# Fitting a minibinder to a ribosomal protein eL8/eL30/eS12/Gadd45 domain

The chemical problem at this site is that greasy and charged side chains sit side by side. Leucines and aromatic rings share a mostly helical surface with lysines, an arginine and an aspartate, so a binder has to cover nonpolar surface without stranding charges away from water.

The target is a ribosomal protein eL8/eL30/eS12/Gadd45 domain-containing protein from Bacilli, and its partner is an 80-residue minibinder. All structures and outcomes here are computed predictions, not experimental measurements.

Target sequence: MHDNRQKVLNLLGLARRANKLVTGQDLVLAAIRKQKVALVFLAHDGGASSQKKFTDKAHFYQIPLVTDFTRDELTNATGMARSVIGVNDQGFAKQMKAYLRKQEDDT

Starting binder: MSSADRRHAEDVLVTIELFEPAFPESGDPPAYVRAMQQVRRDKLEQARARGFESAARLLEKMPTDDFEEAREMARRLLAQ

Modelled complex:
């Protein structure tokens, strides 16, 4: 059985194949403001101003934010060099959140 | 089947099992089918290039729009 962090990363790769990711800082920010994204991944080792901007906007617009992963982990999972990724599909977002909740319970 | 062939078929099963629970909540089922078609194509090319005959036969026959049947087909192969 794969650990839940790896399952979330694998689901990101599948969501990319399904064309259910939003990438690019301006596009993700716009999707947050328009409520057109169900979950946002923000690499915890990205630039400080980008970190604050996306954290503040996700909180304001009540979009769930995941900061559990590095930029390298997100890049390897999606094949795209990105520090911020939006998931715009409820099926993928729900499963990703479920795996992350299970990992918290195992701590 | 060889150990490497079995491992390739196991990877197919793992992929289906990750993908299937998200499907009922999707607002875009055709996108999920197209993604599974891409996965099947890639894994079949890999199986053929490496001579994984059992995995290749699984991939050639499995549906991409019926994840429950695809999972069952993969499990049946691996139970041999």

The binder's first helix lies against target residues including Leu14, Gly91 and Phe92, while its second meets the target's Arg17, Ala18 and Asp89. Each mutant is made from, and compared with, the best design so far, which I call the parent.

## 1. Tyrosine at position 22

Introduced into this binder, tyrosine in place of Ala22 is a predicted setback for binding. Ala22, on the first helix, rests against the target's Gly91, and the mutant cannot be placed on the target with confidence. Glycine lets a partner approach its backbone closely, which probably leaves room for a methyl group but not a ring.

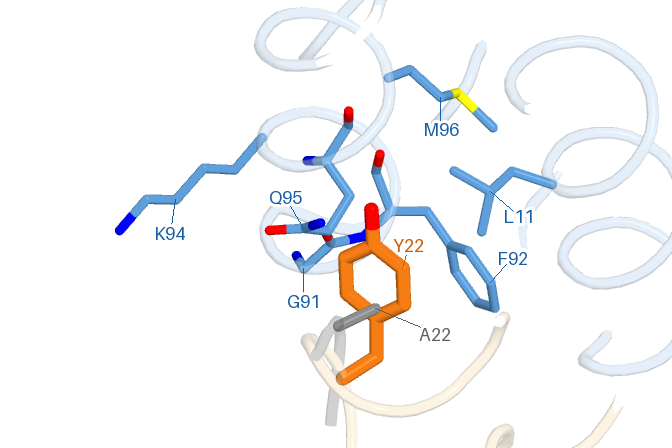
Tyrosine (orange) in place of Ala22 (gray), laid onto the parent's pose, with target residues including Gly91, Phe92 and Gln95 in blue. Only one of the repeated predictions is pictured each time, with dashes for its possible hydrogen bonds; the text counts only contacts that most of the models share.

## 2. Tyrosine at position 26

There is reason to expect that tyrosine in place of Ser26 makes binding weaker. This first-helix serine hydrogen-bonds to the target's Asp89, and the mutant has no reliable bound structure. Tyrosine also has a hydroxyl, but presumably carries it too far out to serve the same partner.

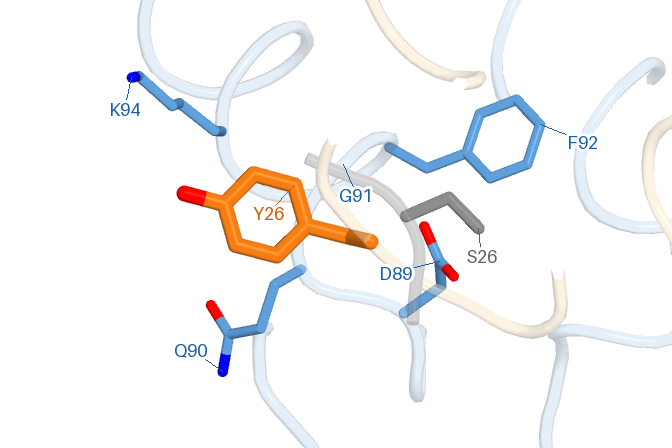
Tyrosine in place of Ser26, overlaid on the parent's pose near the target's Asp89 and Gln90.

## 3. Alanines at positions 19 and 25

Putting alanine in place of both Phe19 and Glu25 is predicted to make the binder hold the target less well. Phe19 covers the target's Leu14 and Phe92, while Glu25 makes a salt bridge to its Lys94 and a backbone hydrogen bond to its Gly91. No dependable complex emerges, and the loss of the ring, the charge or both could be responsible.

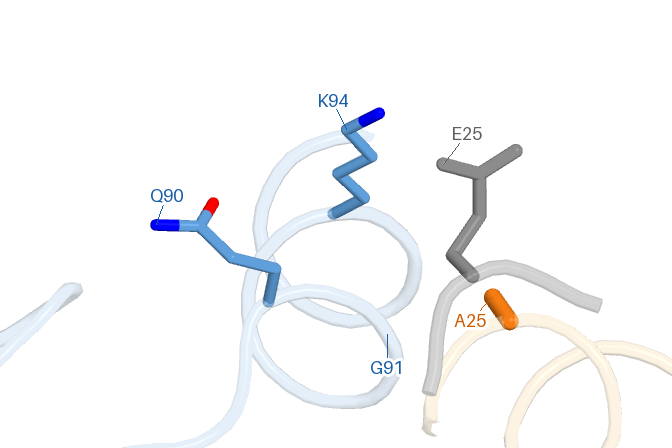
Alanine in place of Glu25, beside the target's Gln90, Gly91 and Lys94.

## 4. Alanine at position 19

With alanine in place of Phe19 alone, computed binding comes out weaker than for the parent. The docking is again uncertain, so removing the ring is harmful even with Glu25 present. A methyl group is probably too short to shield the target's Leu14 and Phe92 from water.

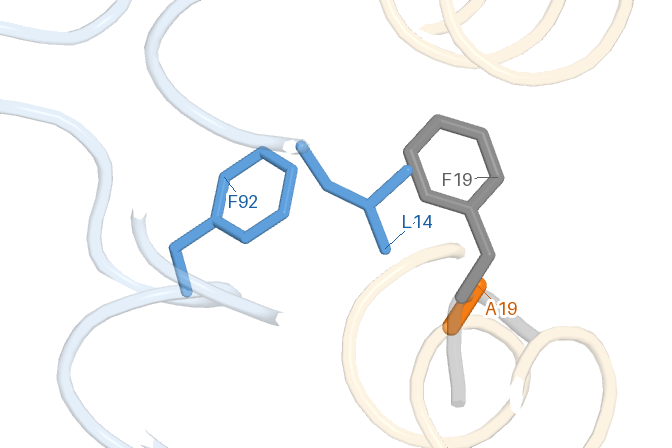
Alanine in place of Phe19, opposite the target's Leu14 and Phe92.

## 5. Glycine at position 35

On the second helix, glycine in place of Ala35 is a modelled setback for binding. Alanine nestles against the target's Arg17 and Ala18, and the mutant finds no convincing placement. Glycine removes that methyl group and tends to loosen helices, and either effect could matter. The starting design remains the parent.

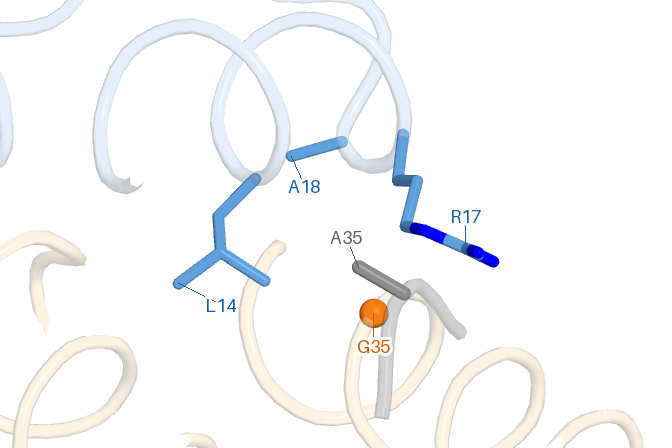
Glycine in place of Ala35, superimposed on the parent's pose by the target's Arg17 and Ala18.

## 6. Positions 14, 15 and 38

Aspartate in place of Val14, asparagine in place of Thr15 and serine in place of Gln38 are together expected to make binding much stronger. Gln38 only grazes the target's Arg17, whereas Ser38 hydrogen-bonds to it, with backbone participating as well. On the first helix, Val14's faint touch on the target's His2 disappears, and Asn15 meets the target's Leu14 more lightly than threonine does.

The new hydrogen bonds are the likeliest explanation, although no mutation is isolated here. All three carry forward.

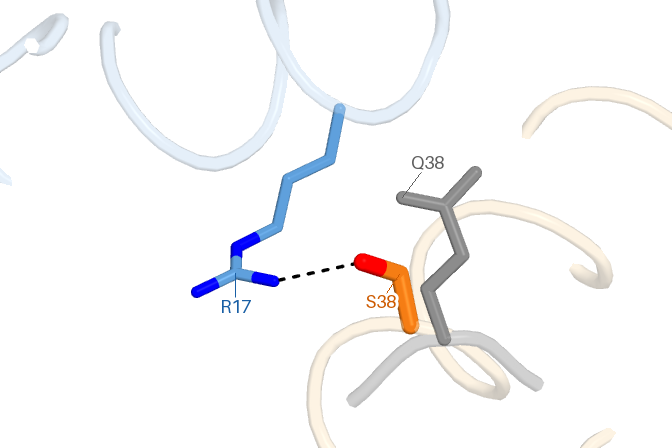
Serine in place of Gln38, next to the target's Arg17.

## 7. Tryptophan at position 42

Tryptophan in place of Asp42 makes the design bind far worse in the prediction. Asp42, on the second helix, forms a salt bridge with the target's Arg17, and the mutant yields no trustworthy complex. A neutral indole cannot replace that charge pairing, and its bulk may add to the trouble.

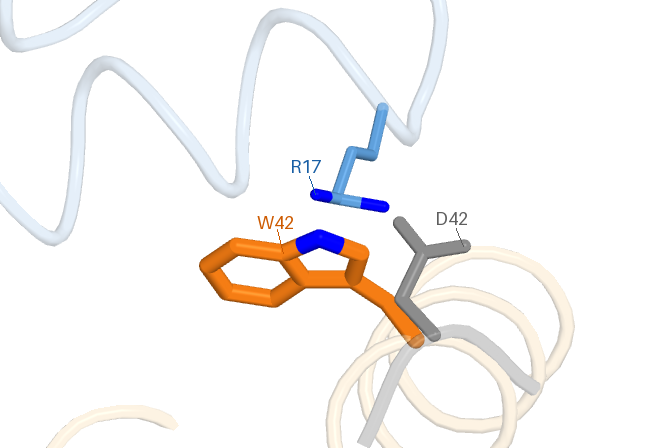
Tryptophan in place of Asp42, with the target's Arg17.

## 8. Positions 19, 22 and 35

With valine in place of Phe19, glutamate in place of Ala22 and tryptophan in place of Ala35, predicted binding comes out far weaker than for the parent. The bound arrangement is unresolved, so only the old contacts offer clues. Valine may fall short of the target's Leu14 and Phe92, glutamate may crowd its Gly91, and tryptophan may collide with its Arg17 and Ala18. The blame cannot be apportioned.

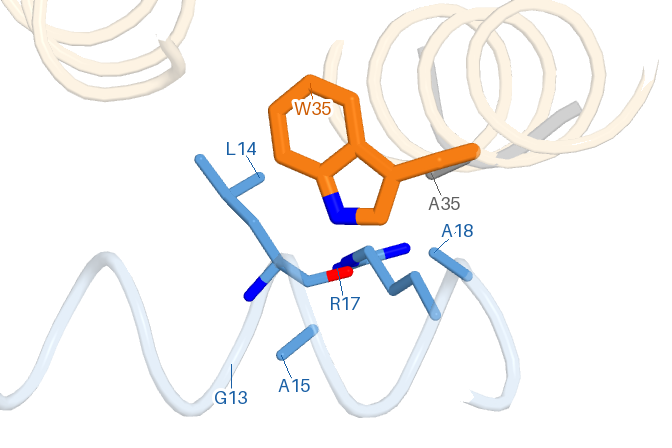
Tryptophan in place of Ala35, laid onto the parent's pose near the target's Leu14, Arg17 and Ala18.

## 9. Glutamine at position 39

Introduced into the second helix, glutamine in place of Val39 is a predicted step back for binding. Both side chains lie against the target's Arg17, so the contacts alone do not explain the difference. A nonpolar residue may better suit the hydrocarbon stem of that arginine.

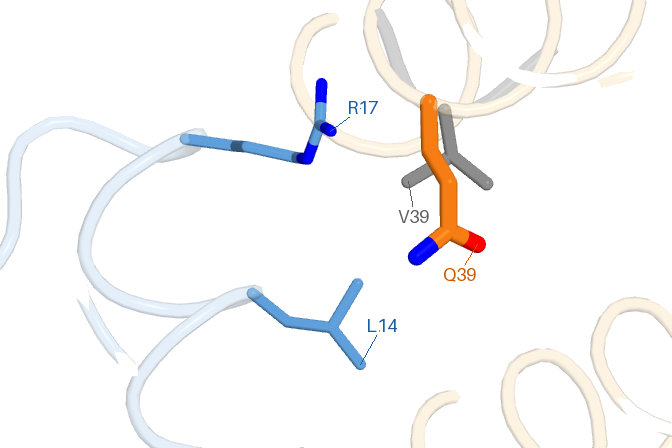
Glutamine in place of Val39, beside the target's Leu14 and Arg17.

## 10. Positions 15, 19 and 25

There is reason to expect that histidine in place of Asn15, with alanine in place of both Phe19 and Glu25, weakens binding. His15 reaches the target's Asn10 and Leu14, but Ala19 hardly meets that leucine, and the salt bridge to the target's Lys94 is gone.

The effects spread. The binder's Phe23 and Ser38 gain packing against the target's Phe92 and Arg17, respectively, while binder Ala22 leaves target Gly91 and binder Tyr32 lets go of target Asp89. The gains apparently fail to cover the losses.

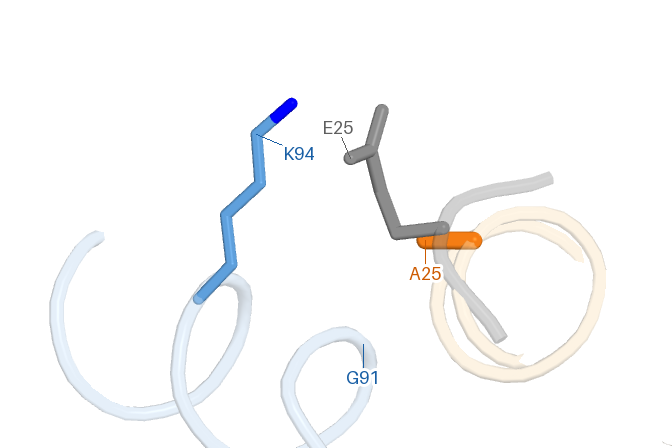
Alanine in place of Glu25, near the target's Gly91 and Lys94.

## 11. Positions 29 and 39

Arginine in place of Pro29 plus leucine in place of Val39 is predicted to make the design bind far better. Neither residue at position 29 keeps in contact with the target, and Leu39 lies against its Arg17 as valine does. Elsewhere, binder Glu25 settles against target Gln90 and Gly91, and binder Ser26 gains a hydrogen bond to target Asp89. Binder Pro21 leaves target Gln95, and binder Tyr32 loses its bond to the backbone of target Phe92.

Leucine may cover the arginine more fully, and replacing proline may adjust the start of the second helix. These effects are not separated, and both mutations join the parent.

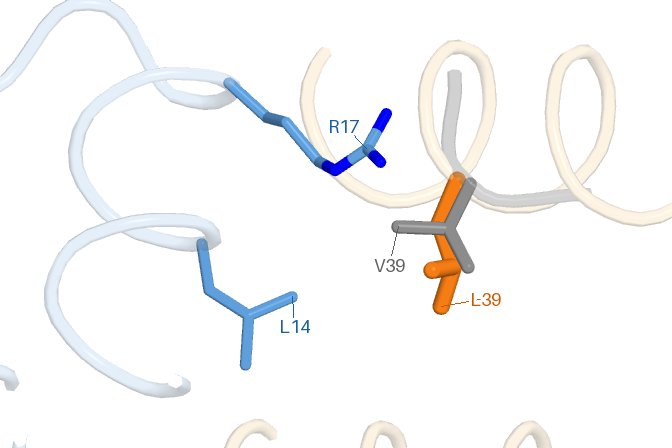
Leucine in place of Val39, by the target's Leu14 and Arg17.

## 12. Glutamate at position 38

With glutamate in place of Ser38, modelled binding comes out much weaker than for the parent. An acid near the target's Arg17 looks attractive on paper, but Glu38 merely leans on it, forming no salt bridge and losing serine's hydrogen bonds. Since the similarly long glutamine also engages poorly, fit seems to matter more here than charge.

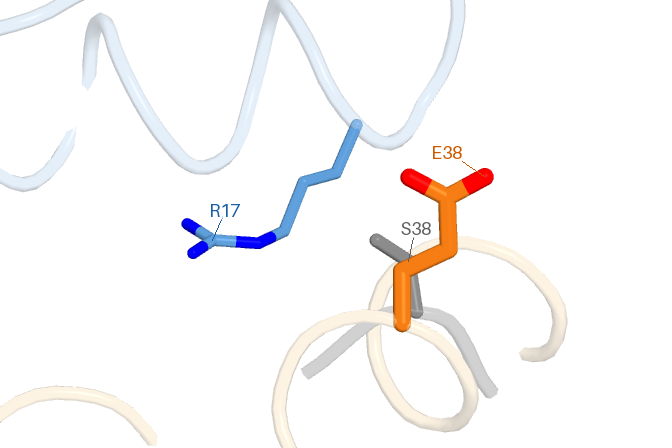
Glutamate in place of Ser38, alongside the target's Arg17.

## 13. Leucines at positions 15 and 31

Introduced together, leucine in place of Asn15 and leucine in place of Ala31 are a large predicted setback for binding. In the parent, Asn15 now rests on the target's Leu14 and Ala31 on the target's Ala18, but the mutant cannot be docked reliably. Extra hydrophobic bulk helps only where it fits, and one or both sites may lack room.

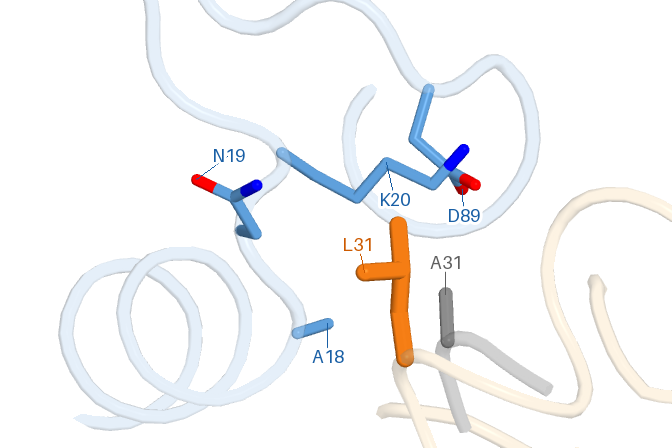
Leucine in place of Ala31, overlaid on the parent's pose near the target's Ala18, Asn19, Lys20 and Asp89.

## 14. Leucine at position 19

There is reason to expect that leucine in place of Phe19 makes binding stronger. Leucine keeps the same target partners, Leu14 and Phe92, so the contacts do not reveal why. Given the alanine result, my reading is that this patch needs a substantial hydrophobic group, and that leucine fits more comfortably than a flat ring. Leu19 is kept.

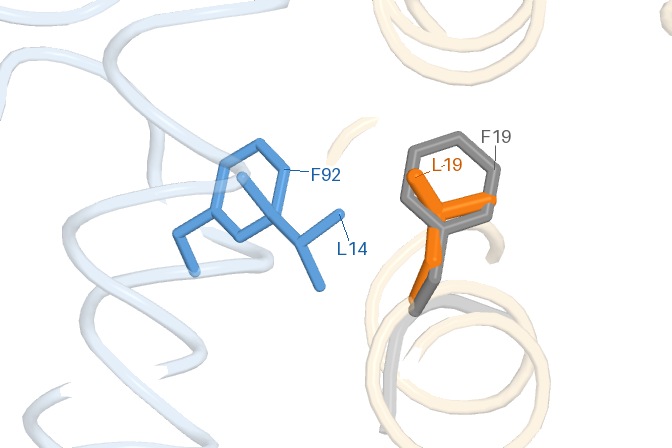
Leucine in place of Phe19, facing the target's Leu14 and Phe92.

## 15. Valine at position 35

Valine in place of Ala35 makes the design bind far worse, according to the calculation. Valine still touches the target's Arg17 and Ala18, but the binder's Leu19, Tyr32 and Ser38 lose their packing against the target's Leu14, Asp89 and Arg17, respectively. The branched side chain probably acts as a wedge. With glycine also unfavorable, the size window looks narrow.

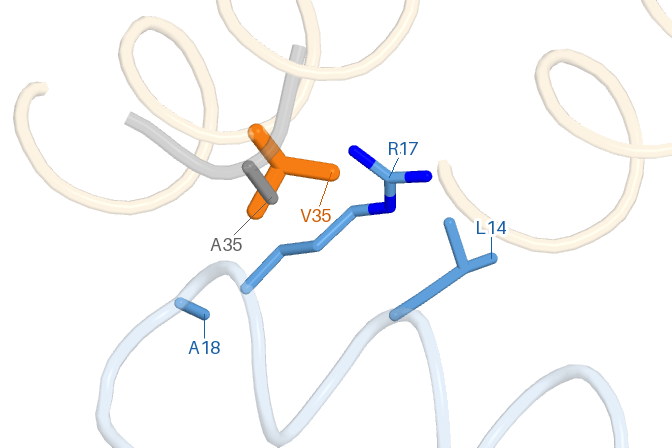
Valine in place of Ala35, with the target's Leu14, Arg17 and Ala18.

## 16. Positions 15 and 18

With threonine in place of Asn15 and alanine in place of Leu18, predicted binding comes out far below the parent's. Threonine preserves the contact with the target's Leu14. Leu18 spans the target's Lys7, Asn10, Leu11 and Tyr99, whereas alanine reaches only Leu11 and Tyr99. The binder's Glu25 and Tyr32 also lose packing on target Gln90 and Asp89, and its Arg34 loses a hydrogen bond to the backbone of target Ala18. Shortening Leu18 is the likelier cause, though it is not tested alone.

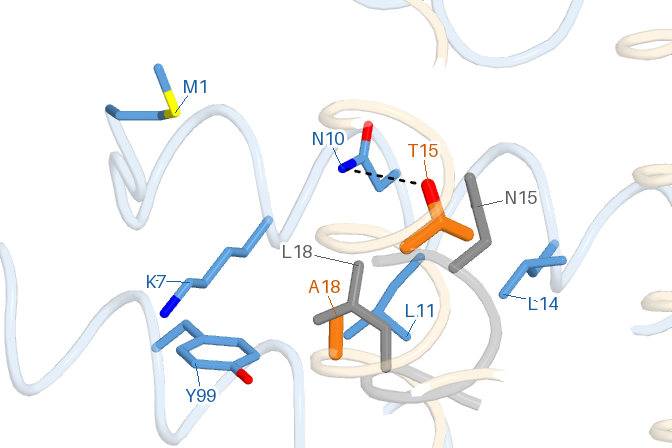
Alanine in place of Leu18 and threonine in place of Asn15, among the target's Lys7, Asn10, Leu11, Leu14 and Tyr99.

## 17. Positions 15, 19 and 39

Introduced into this binder, histidine in place of Asn15, alanine in place of Leu19 and valine in place of Leu39 are a major setback for computed binding. His15 and Val39 retain contact with the target's Leu14 and Arg17, respectively. Ala19, however, loses the target's Phe92 and only brushes its Leu14, and binder Arg34 no longer bonds to the backbone of target Ala18. This fits the earlier cost of alanine at position 19, although the other mutations may contribute.

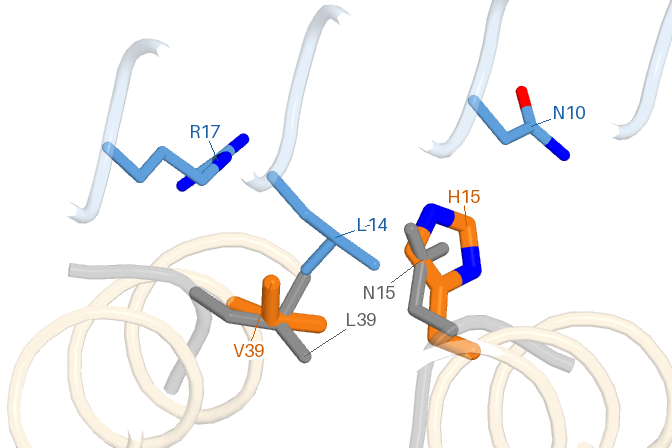
Histidine in place of Asn15 and valine in place of Leu39, near the target's Asn10, Leu14 and Arg17.

## What this target wants from a binder

The best design overall is mutant 14, which has a confidently modelled interface and is predicted to bind far better than the start. It carries Asp14, Asn15, Leu19, Arg29, Ser38 and Leu39.

Final binder: MSSADRRHAEDVLDNIELLEPAFPESGDRPAYVRAMQSLRRDKLEQARARGFESAARLLEKMPTDDFEEAREMARRLLAQ

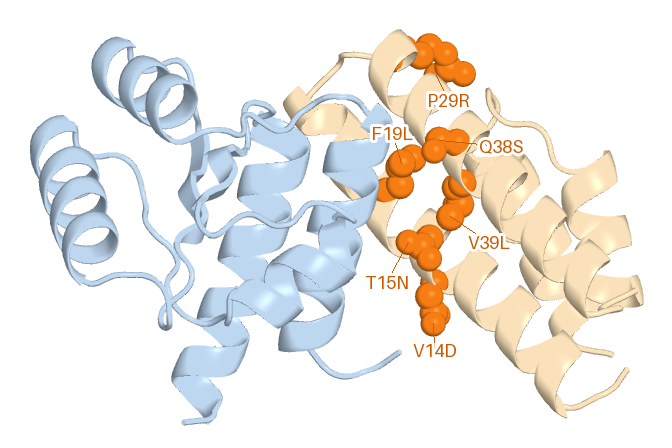
The final complex, with the target in pale blue, the binder in pale orange and side chains that differ from the start as orange spheres.

On the first helix, the predictions favor sizeable hydrophobic side chains: Leu18 against the target's Leu11 and Tyr99, and Leu19 over its Leu14 and Phe92. On the second, they favor surrounding the target's Arg17 with a small hydrogen-bonding Ser38, a nonpolar Leu39 and an acidic Asp42.

The favored design also keeps polar partners for the target's other charges. The binder's Ser26 and Tyr32 hydrogen-bond to target Asp89, and its Glu25 and Asp28 pair with target Lys94 and Lys20, although of these only Ser26 is tested alone.

Where the chains seem to approach most closely, at binder positions 22 and 35, the predictions favor alanine. They argue against large rings at 22, 26 or 42, glycine or valine at 35, alanine at 19, glutamate at 38 and glutamine at 39.